Biochemist: What surface does this nanobody cover on its target, the anti-sigma factor antagonist from Dactylosporangium?

Structural biologist: A largely helical face and its adjoining loops. Every structure and outcome here is computed, and none is measured.

Biochemist: The target sequence is MNSDRRSGSGLTITAAAGPGGVVLVASGALDYHSSEHFAAAVNEAFADGAAELVAELSALSYCDSSGVAALVRAHKQAMREGRRFVVRNPDTTLSRVLALTGLDSVLTIEH

The starting nanobody is QVQLVESGGGVVQPGRSLRLSCAASGSIDNFFLMGWYRQAPGKQRELVASILIVVVFINYADSVKGRFTISRDNSKNTMYLQMNSLKPEDTAVYYCYALEFSSQGFRMGEPEPYWGQGTQVTVSS

A model of the two together, with the target as the first chain:
């Protein structure tokens, strides 16, 4: 038992400048409990005028179906607003889910 | 535990239509994703269409876009694939598949889809 951690309880987002806009470095869990936190960070970046938003997932330890839905919502928002949304460094498991869903042909995915 | 049963396959002439059904043994509201794959002789399975239930996001393979339509009837726990303007290249065994919503998330090697038995579609002149 680890008293300092809770399953599904935490997403940490650190914003950094990127070449085309903002990089959101996500660590922890992207799930049902954190999807609104992710959505708020996306909204803030686009409201601040970012032309491109990168979701950097190399530090993400957990993602569920709500997390995948959050990525899709960010993509749809970017399309509506004429912005670019990039998913960067999904792990092997998330990459497999994106392939099974066909989202790997819809989302912009980089490594 | 979940069973998926396809039906509606057959032999049709080019330009005709077929409607495939995928009946689930449980509520389809429990699925994160449902969809259709197909496998032609000597080829690997390829995605035809999928629907992400939670966000209502539909994806089609480029080769079927504009000709095929995926839909569902929750009261019957059934997903459909309407296939119009069929071509010989659409000849394949069509499989429905589903990914169940998991409270434990996606971990190494998960999730694994449920697959139906397949239904043959043959388009020939």
């Amino acid at each position: 038992m680890n008293s300092d951690r809770r399953s599904g309880s935490g997403l940490t987002i650190t914003a950094a400048a990127g070449p085309g806009g903002v990089v959101l470095v996500a660590s922890g869990a992207l799930d049902y409990h954190s999807s609104e936190h992710f959505a708020a960070a996306v909204n803030e970046a686009f409201a601040d005028g970012a032309a491109e938003l990168v979701a950097e997932l190399s530090a993400l330890s957990y993602c569920d179906s709500s997390g995948v839905a959050a990525l899709v919502r960010a993509h749809k928002q970017a399309m509506r607003e004429g912005r670019r949304f990039v998913v960067r460094n999904p792990d092997t498991t998330l990459s497999r889910v994106l392939a099974l869903t066909g989202l790997d042909s819809v989302l912009t995915i980089e490594h | 535990q979940v069973q998926l049963v396809e039906s509606g396959g057959g032999v049709v002439q080019p330009g005709r239509s077929l409607r495939l059904s995928c009946a689930a043994s449980g509520s389809i509201d429990n699925f994160f994703l449902m969809g259709w794959y197909r496998q032609a002789p000597g080829k690997q399975r390829e995605l035809v269409a999928s629907i992400l239930i939670v966000v209502v996001f539909i994806n089609y393979a480029d080769s079927v876009k504009g000709r095929f339509t995926i839909s569902r009837d929750n009261s019957k726990n059934t997903m459909y694939l309407q296939m119009n303007s069929l071509k010989p290249e659409d000849t394949a065994v069509y499989y429905c598949y589903a990914l169940e919503f998991s409270s434990q998330g996606f971990r190494m090697g998960e999730p694994e889809p449920y697959w139906g038995q397949g239904t043959q579609v043959t388009v020939s002149s």

Numbering runs sequentially along each chain, without an antibody scheme. Would the binder bind better or worse after Y97W/M108Q?

Structural biologist: Neither, it should be similar. In CDR3, Tyr97 hydrogen-bonds to the backbone of target Leu100, whereas tryptophan rests against target Thr101, perhaps a fair trade. Either residue at binder position 108 only grazes target Thr93. The start remains our baseline, the best design so far.

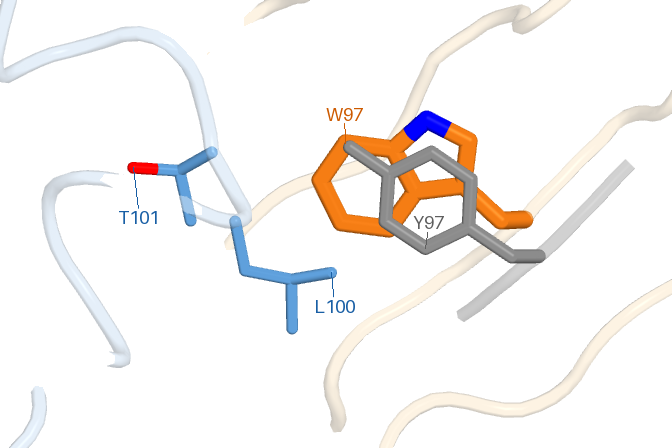
Y97W near target Leu100 and Thr101, with the old side chain gray, the new one orange and target residues blue. The close-ups each come from a single predicted structure, whose polar contacts are dashed; the text follows the consensus of the predictions, so the two can differ.

Biochemist: Does L33N push affinity up or down?

Structural biologist: Up by a large margin, as predicted, making this the baseline. Both side chains at this CDR1 position lie against target Thr101, and binder Tyr97 loses its hydrogen bond. A small amide may suit the polar threonine, but the contacts don't explain the gain.

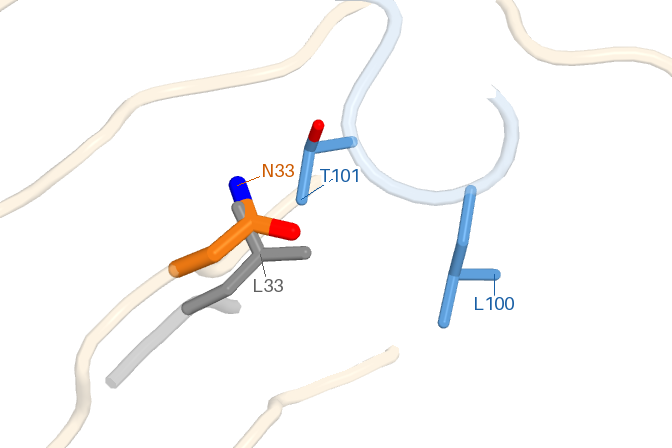
L33N with target Leu100 and Thr101.

Biochemist: Does L52F/V54D weaken or strengthen the association?

Structural biologist: It strengthens it in the model, so both CDR2 swaps join the baseline. Leu52 touches target Leu103, and the broader phenylalanine also covers target Thr101. Binder position 54 merely brushes target Arg73 either way. The binder's Val56 backbone gains a hydrogen bond to target Lys76, and its Trp115 meets target Leu100. The ring plausibly helps, though neither swap is isolated.

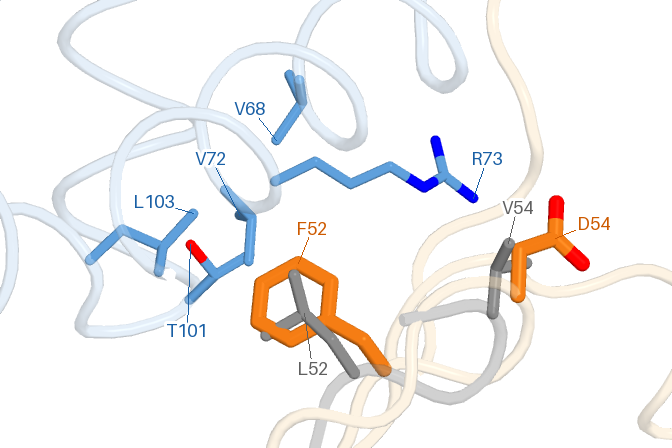
L52F/V54D with target Val68, Val72, Arg73, Thr101 and Leu103.

Biochemist: What would you expect F57V/P113S to do to binding?

Structural biologist: Probably weaken it greatly. In CDR2, Phe57 spans target Val72, Lys76, Leu103 and Val106, but valine reaches only the first two. In CDR3, serine gives up Pro113's contact with target Leu100. Both swaps remove hydrophobic packing, a likely cost.

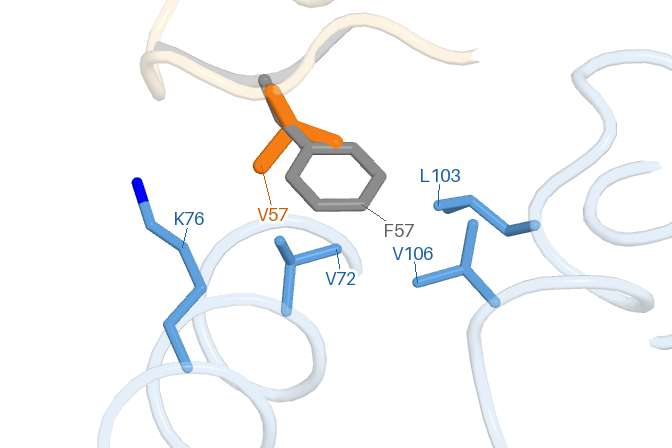
F57V with target Val72, Lys76, Leu103 and Val106.

Biochemist: Explain what F57V/E110Y does.

Structural biologist: It impairs predicted binding. Valine again misses target Leu103 and Val106. In CDR3, Glu110's salt bridge to target Arg96 gives way to tyrosine packing on that arginine and target Val97. The repeated decline casts suspicion on F57V, although it never appears alone.

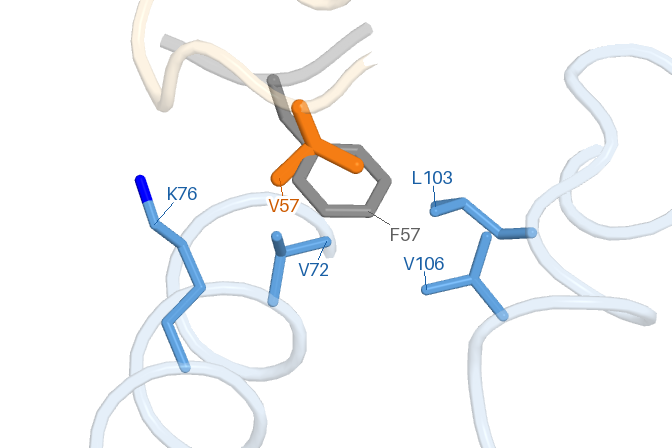
F57V beside target Val72, Lys76, Leu103 and Val106.

Biochemist: Does L99I/P113H impair binding?

Structural biologist: Yes, severely, by prediction. Both CDR3 positions touch target Leu100 before and after, so the contacts offer little explanation. Isoleucine branches nearer the backbone and histidine lacks proline's rigidity, either of which might disturb the fit.

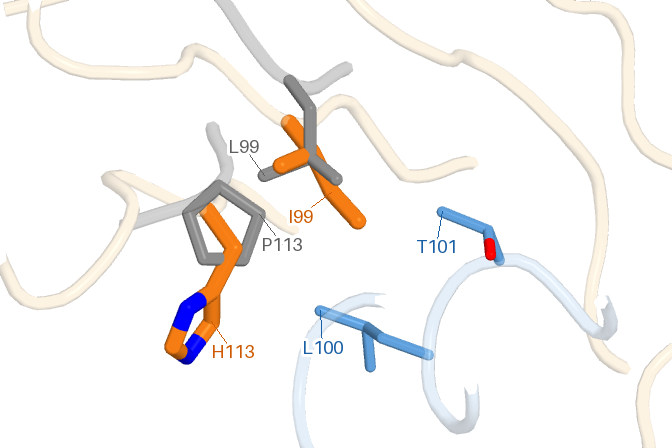
L99I/P113H with target Leu100 and Thr101.

Biochemist: Better or worse after R107G/E110Q?

Structural biologist: Neither, it should be comparable, and the baseline stays. In CDR3, Arg107 skims target Ser61 and Tyr62, while glycine skims target Thr93. Gln110 replaces the salt bridge with a hydrogen bond and packing against target Arg96, suggesting that this charge pair is dispensable.

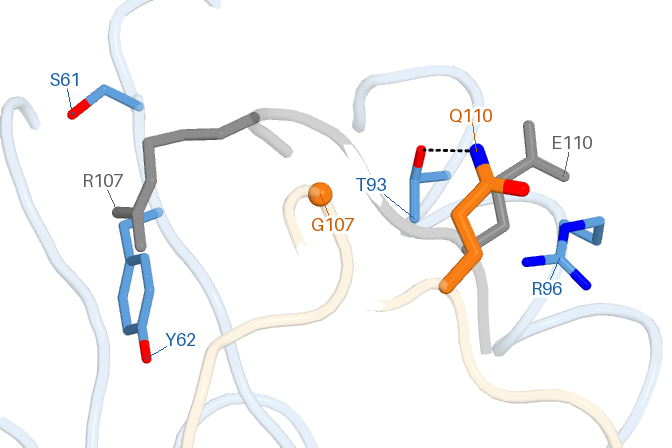
R107G/E110Q with target Ser61, Tyr62, Thr93 and Arg96.

Biochemist: Which way does F32L push affinity?

Structural biologist: Neither direction, the model suggests, so Phe32 stays in CDR1. Leucine keeps its contacts with target Ser65 and Val68, and the binder's Ser102 gains a backbone hydrogen bond with that serine. An aromatic ring seems unnecessary here.

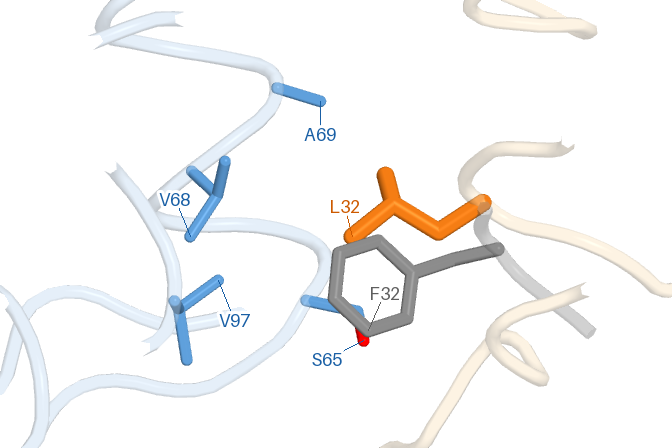
F32L with target Ser65, Val68, Ala69 and Val97.

Biochemist: Does F52E/R107K weaken or strengthen the association?

Structural biologist: It weakens it sharply in the prediction. Phe52's packing on target Thr101 and Leu103 dwindles to glancing contacts with target Val68, Ala69 and Leu103, and binder Val56 loses its hydrogen bond. Binder position 107 stays peripheral, so I suspect the carboxylate facing a hydrophobic patch.

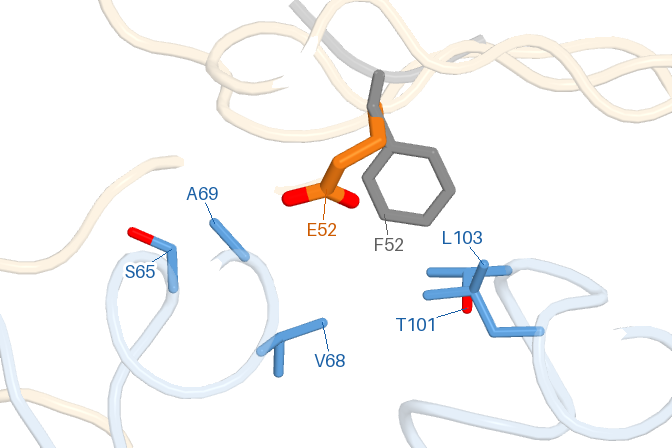
F52E with target Ser65, Val68, Ala69, Thr101 and Leu103.

Biochemist: What do you expect of E100R/G109P?

Structural biologist: Probably stronger binding, and both CDR3 swaps enter the baseline. Binder position 100 has no stable target contact either way. Gly109 hardly touches target Thr93, whereas proline sits against target Tyr62 and Asp64 and may stiffen the loop. Binder Phe101 adds target Asp64 and Val68, and framework Tyr37 gains a hydrogen bond to target Ala99's backbone, though some packing elsewhere disappears. I can't divide the credit.

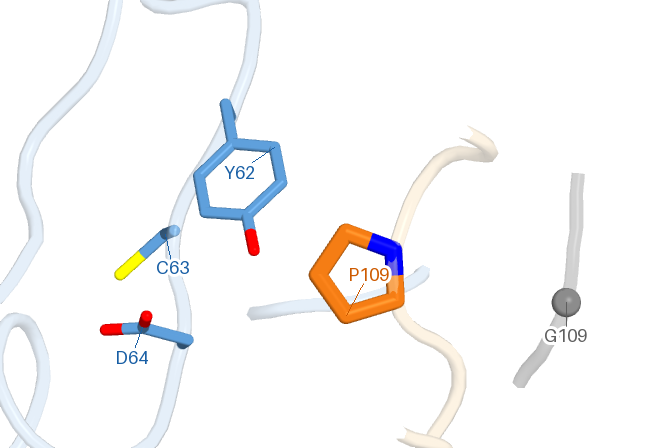
G109P with target Tyr62, Cys63 and Asp64, the old binder superimposed on the new pose.

Biochemist: Explain the effect of N33D/L99I.

Structural biologist: It greatly impairs modelled binding. The binder's Asp33 and Ile99 still touch target Thr101 and Leu100 respectively, but its Tyr37 loses the bond to target Ala99. Burying a charge could be costly, yet L99I also features in an earlier large decline, so either may be responsible.

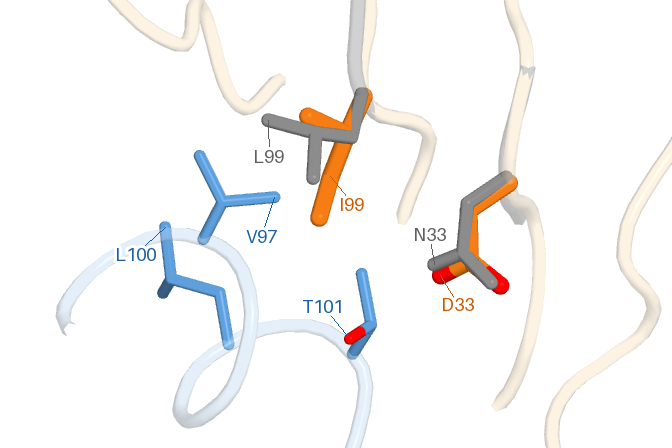
N33D/L99I with target Val97, Leu100 and Thr101.

Biochemist: Does F32V/P109S impair binding?

Structural biologist: Yes, a large loss is predicted. Valine keeps target Ser65 but misses target Val97, which Phe32 reaches in this baseline. Serine trades Pro109's packing for a hydrogen bond to target Tyr62, apparently too little compensation.

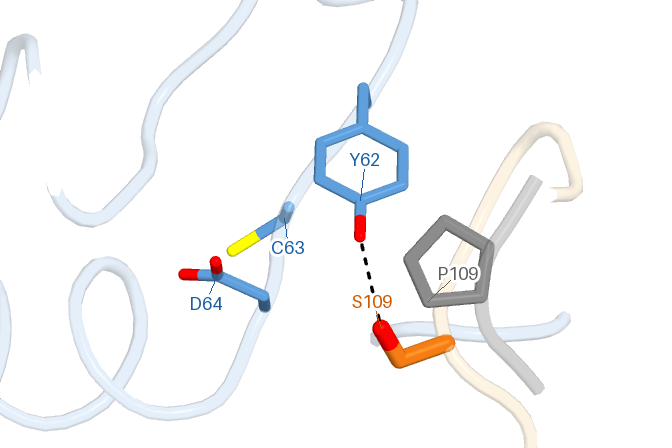
P109S with target Tyr62, Cys63 and Asp64.

Biochemist: Better or worse after F32I/F101W?

Structural biologist: Much worse, the model says. Binder Ile32 also misses target Val97. In CDR3, Phe101 covers target Asp64, Ser65, Val68 and Val97, while tryptophan exchanges Val68 for Cys63. Early branching at binder position 32 may fit poorly, or the larger ring may.

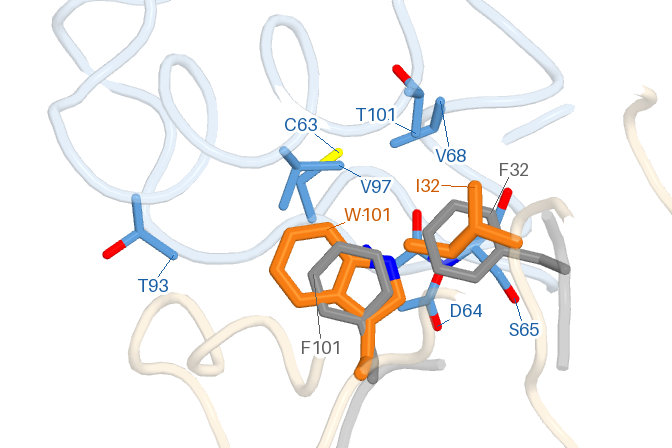
F32I/F101W with target Cys63, Asp64, Ser65, Val68, Thr93, Val97 and Thr101.

Biochemist: Does F57E/P111D move affinity up or down?

Structural biologist: Far down, as computed, and the pose shifts. Glu57 forms a salt bridge with target Lys76 and keeps target Val72, but abandons target His75, Leu103 and Val106. In CDR3, aspartate loses Pro111's contacts with target Arg96 and Val97. The charge pair seemingly cannot repay that lost packing.

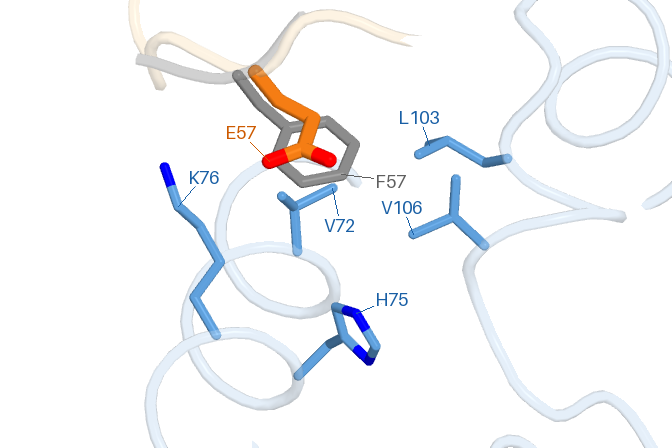
F57E with target Val72, His75, Lys76, Leu103 and Val106.

Biochemist: Does S50I/V55Y weaken or strengthen the association?

Structural biologist: It is predicted to weaken it greatly. In the baseline's CDR2, Ser50 hydrogen-bonds to target Thr101's backbone, and Val55 nestles against target Ala69, Val72 and Arg73. Isoleucine lacks the hydroxyl and tyrosine might crowd the helix, but this design's placement is too uncertain to describe new contacts.

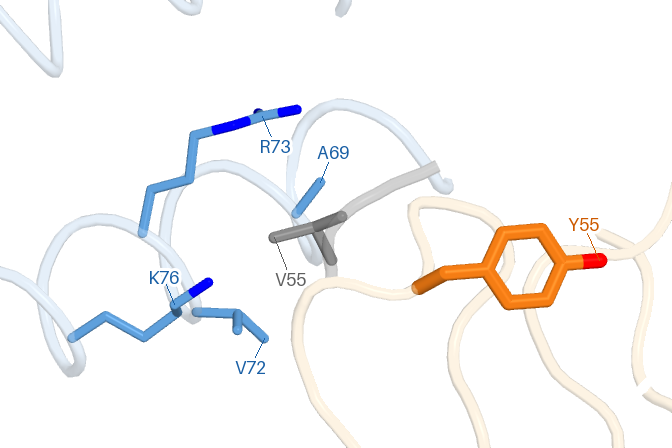
V55Y with target Ala69, Val72, Arg73 and Lys76, the variant superimposed on the earlier design's pose.

Biochemist: What would you expect from N33Y/F101Q?

Structural biologist: Probably far weaker binding. Binder Tyr33 still meets target Thr101, while Gln101 hydrogen-bonds to target Ser65 but loses the ring's other contacts. The binder shifts, and its Tyr37 and Ser50 lose their bonds to the target backbone. Added bulk or lost hydrophobic cover could be responsible.

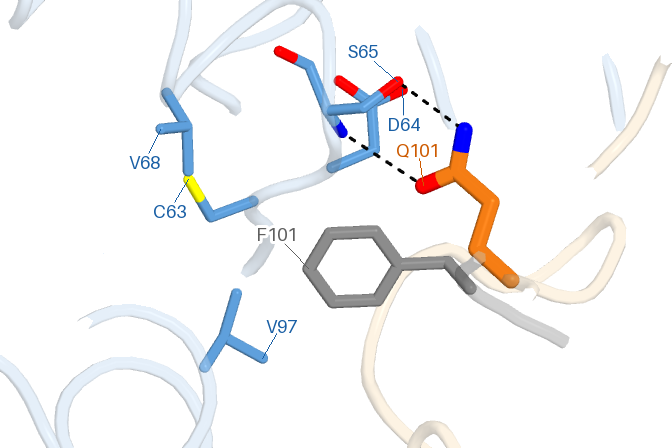
F101Q with target Cys63, Asp64, Ser65, Val68 and Val97.

Biochemist: Explain what P113V does.

Structural biologist: It leaves predicted binding about unchanged, so the baseline stands. Valine packs against target Leu100, which Pro113 now only grazes, but binder Tyr37 loses its bond to target Ala99. Those changes may cancel.

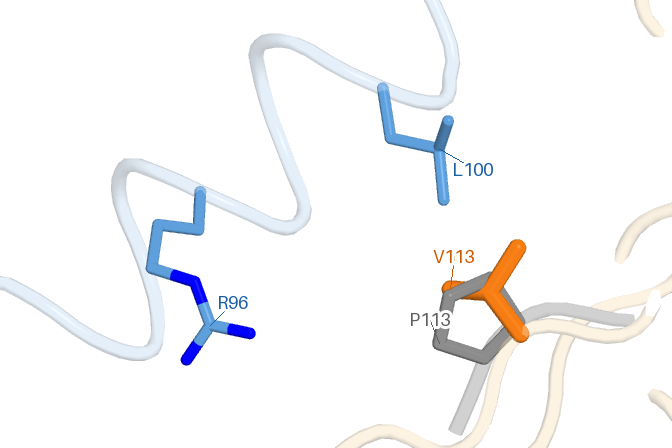
P113V with target Arg96 and Leu100.

Biochemist: Which design is best overall?

Structural biologist: The one carrying L33N/L52F/V54D/E100R/G109P, predicted to bind far better than the start, with a confidently modelled interface.

Its sequence is QVQLVESGGGVVQPGRSLRLSCAASGSIDNFFNMGWYRQAPGKQRELVASIFIDVVFINYADSVKGRFTISRDNSKNTMYLQMNSLKPEDTAVYYCYALRFSSQGFRMPEPEPYWGQGTQVTVSS

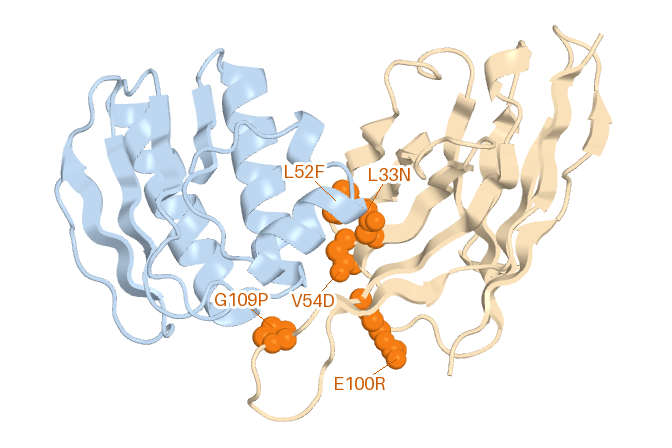
The final complex, with the target pale blue, the binder pale orange and side chains differing from the start as orange spheres.

Biochemist: So what does this target want from a binder?

Structural biologist: The predictions favor hydrophobic cover. On the binder, that means Phe52 over target Thr101 and Leu103, Phe57 reaching from target Val72 to Val106, and Phe101 over target Val68 and Val97. They also favor the binder's compact Val55, Leu99, Pro109 and Pro111, with phenylalanine or leucine at position 32.

Among polar binder residues, Asn33 has the clearest support, while Tyr37, Ser50 and Asn59 hydrogen-bond to the target backbone from Ala99 to Gly102. Binder positions 107 and 110 appear more forgiving.

Most warnings come from paired swaps, so they remain inferences. On the binder, avoid acids at 33, 52, 57 and 111, early-branching side chains at 32 and 99, extra bulk at 33, 50 and 55, and trading broad packing for an isolated polar contact.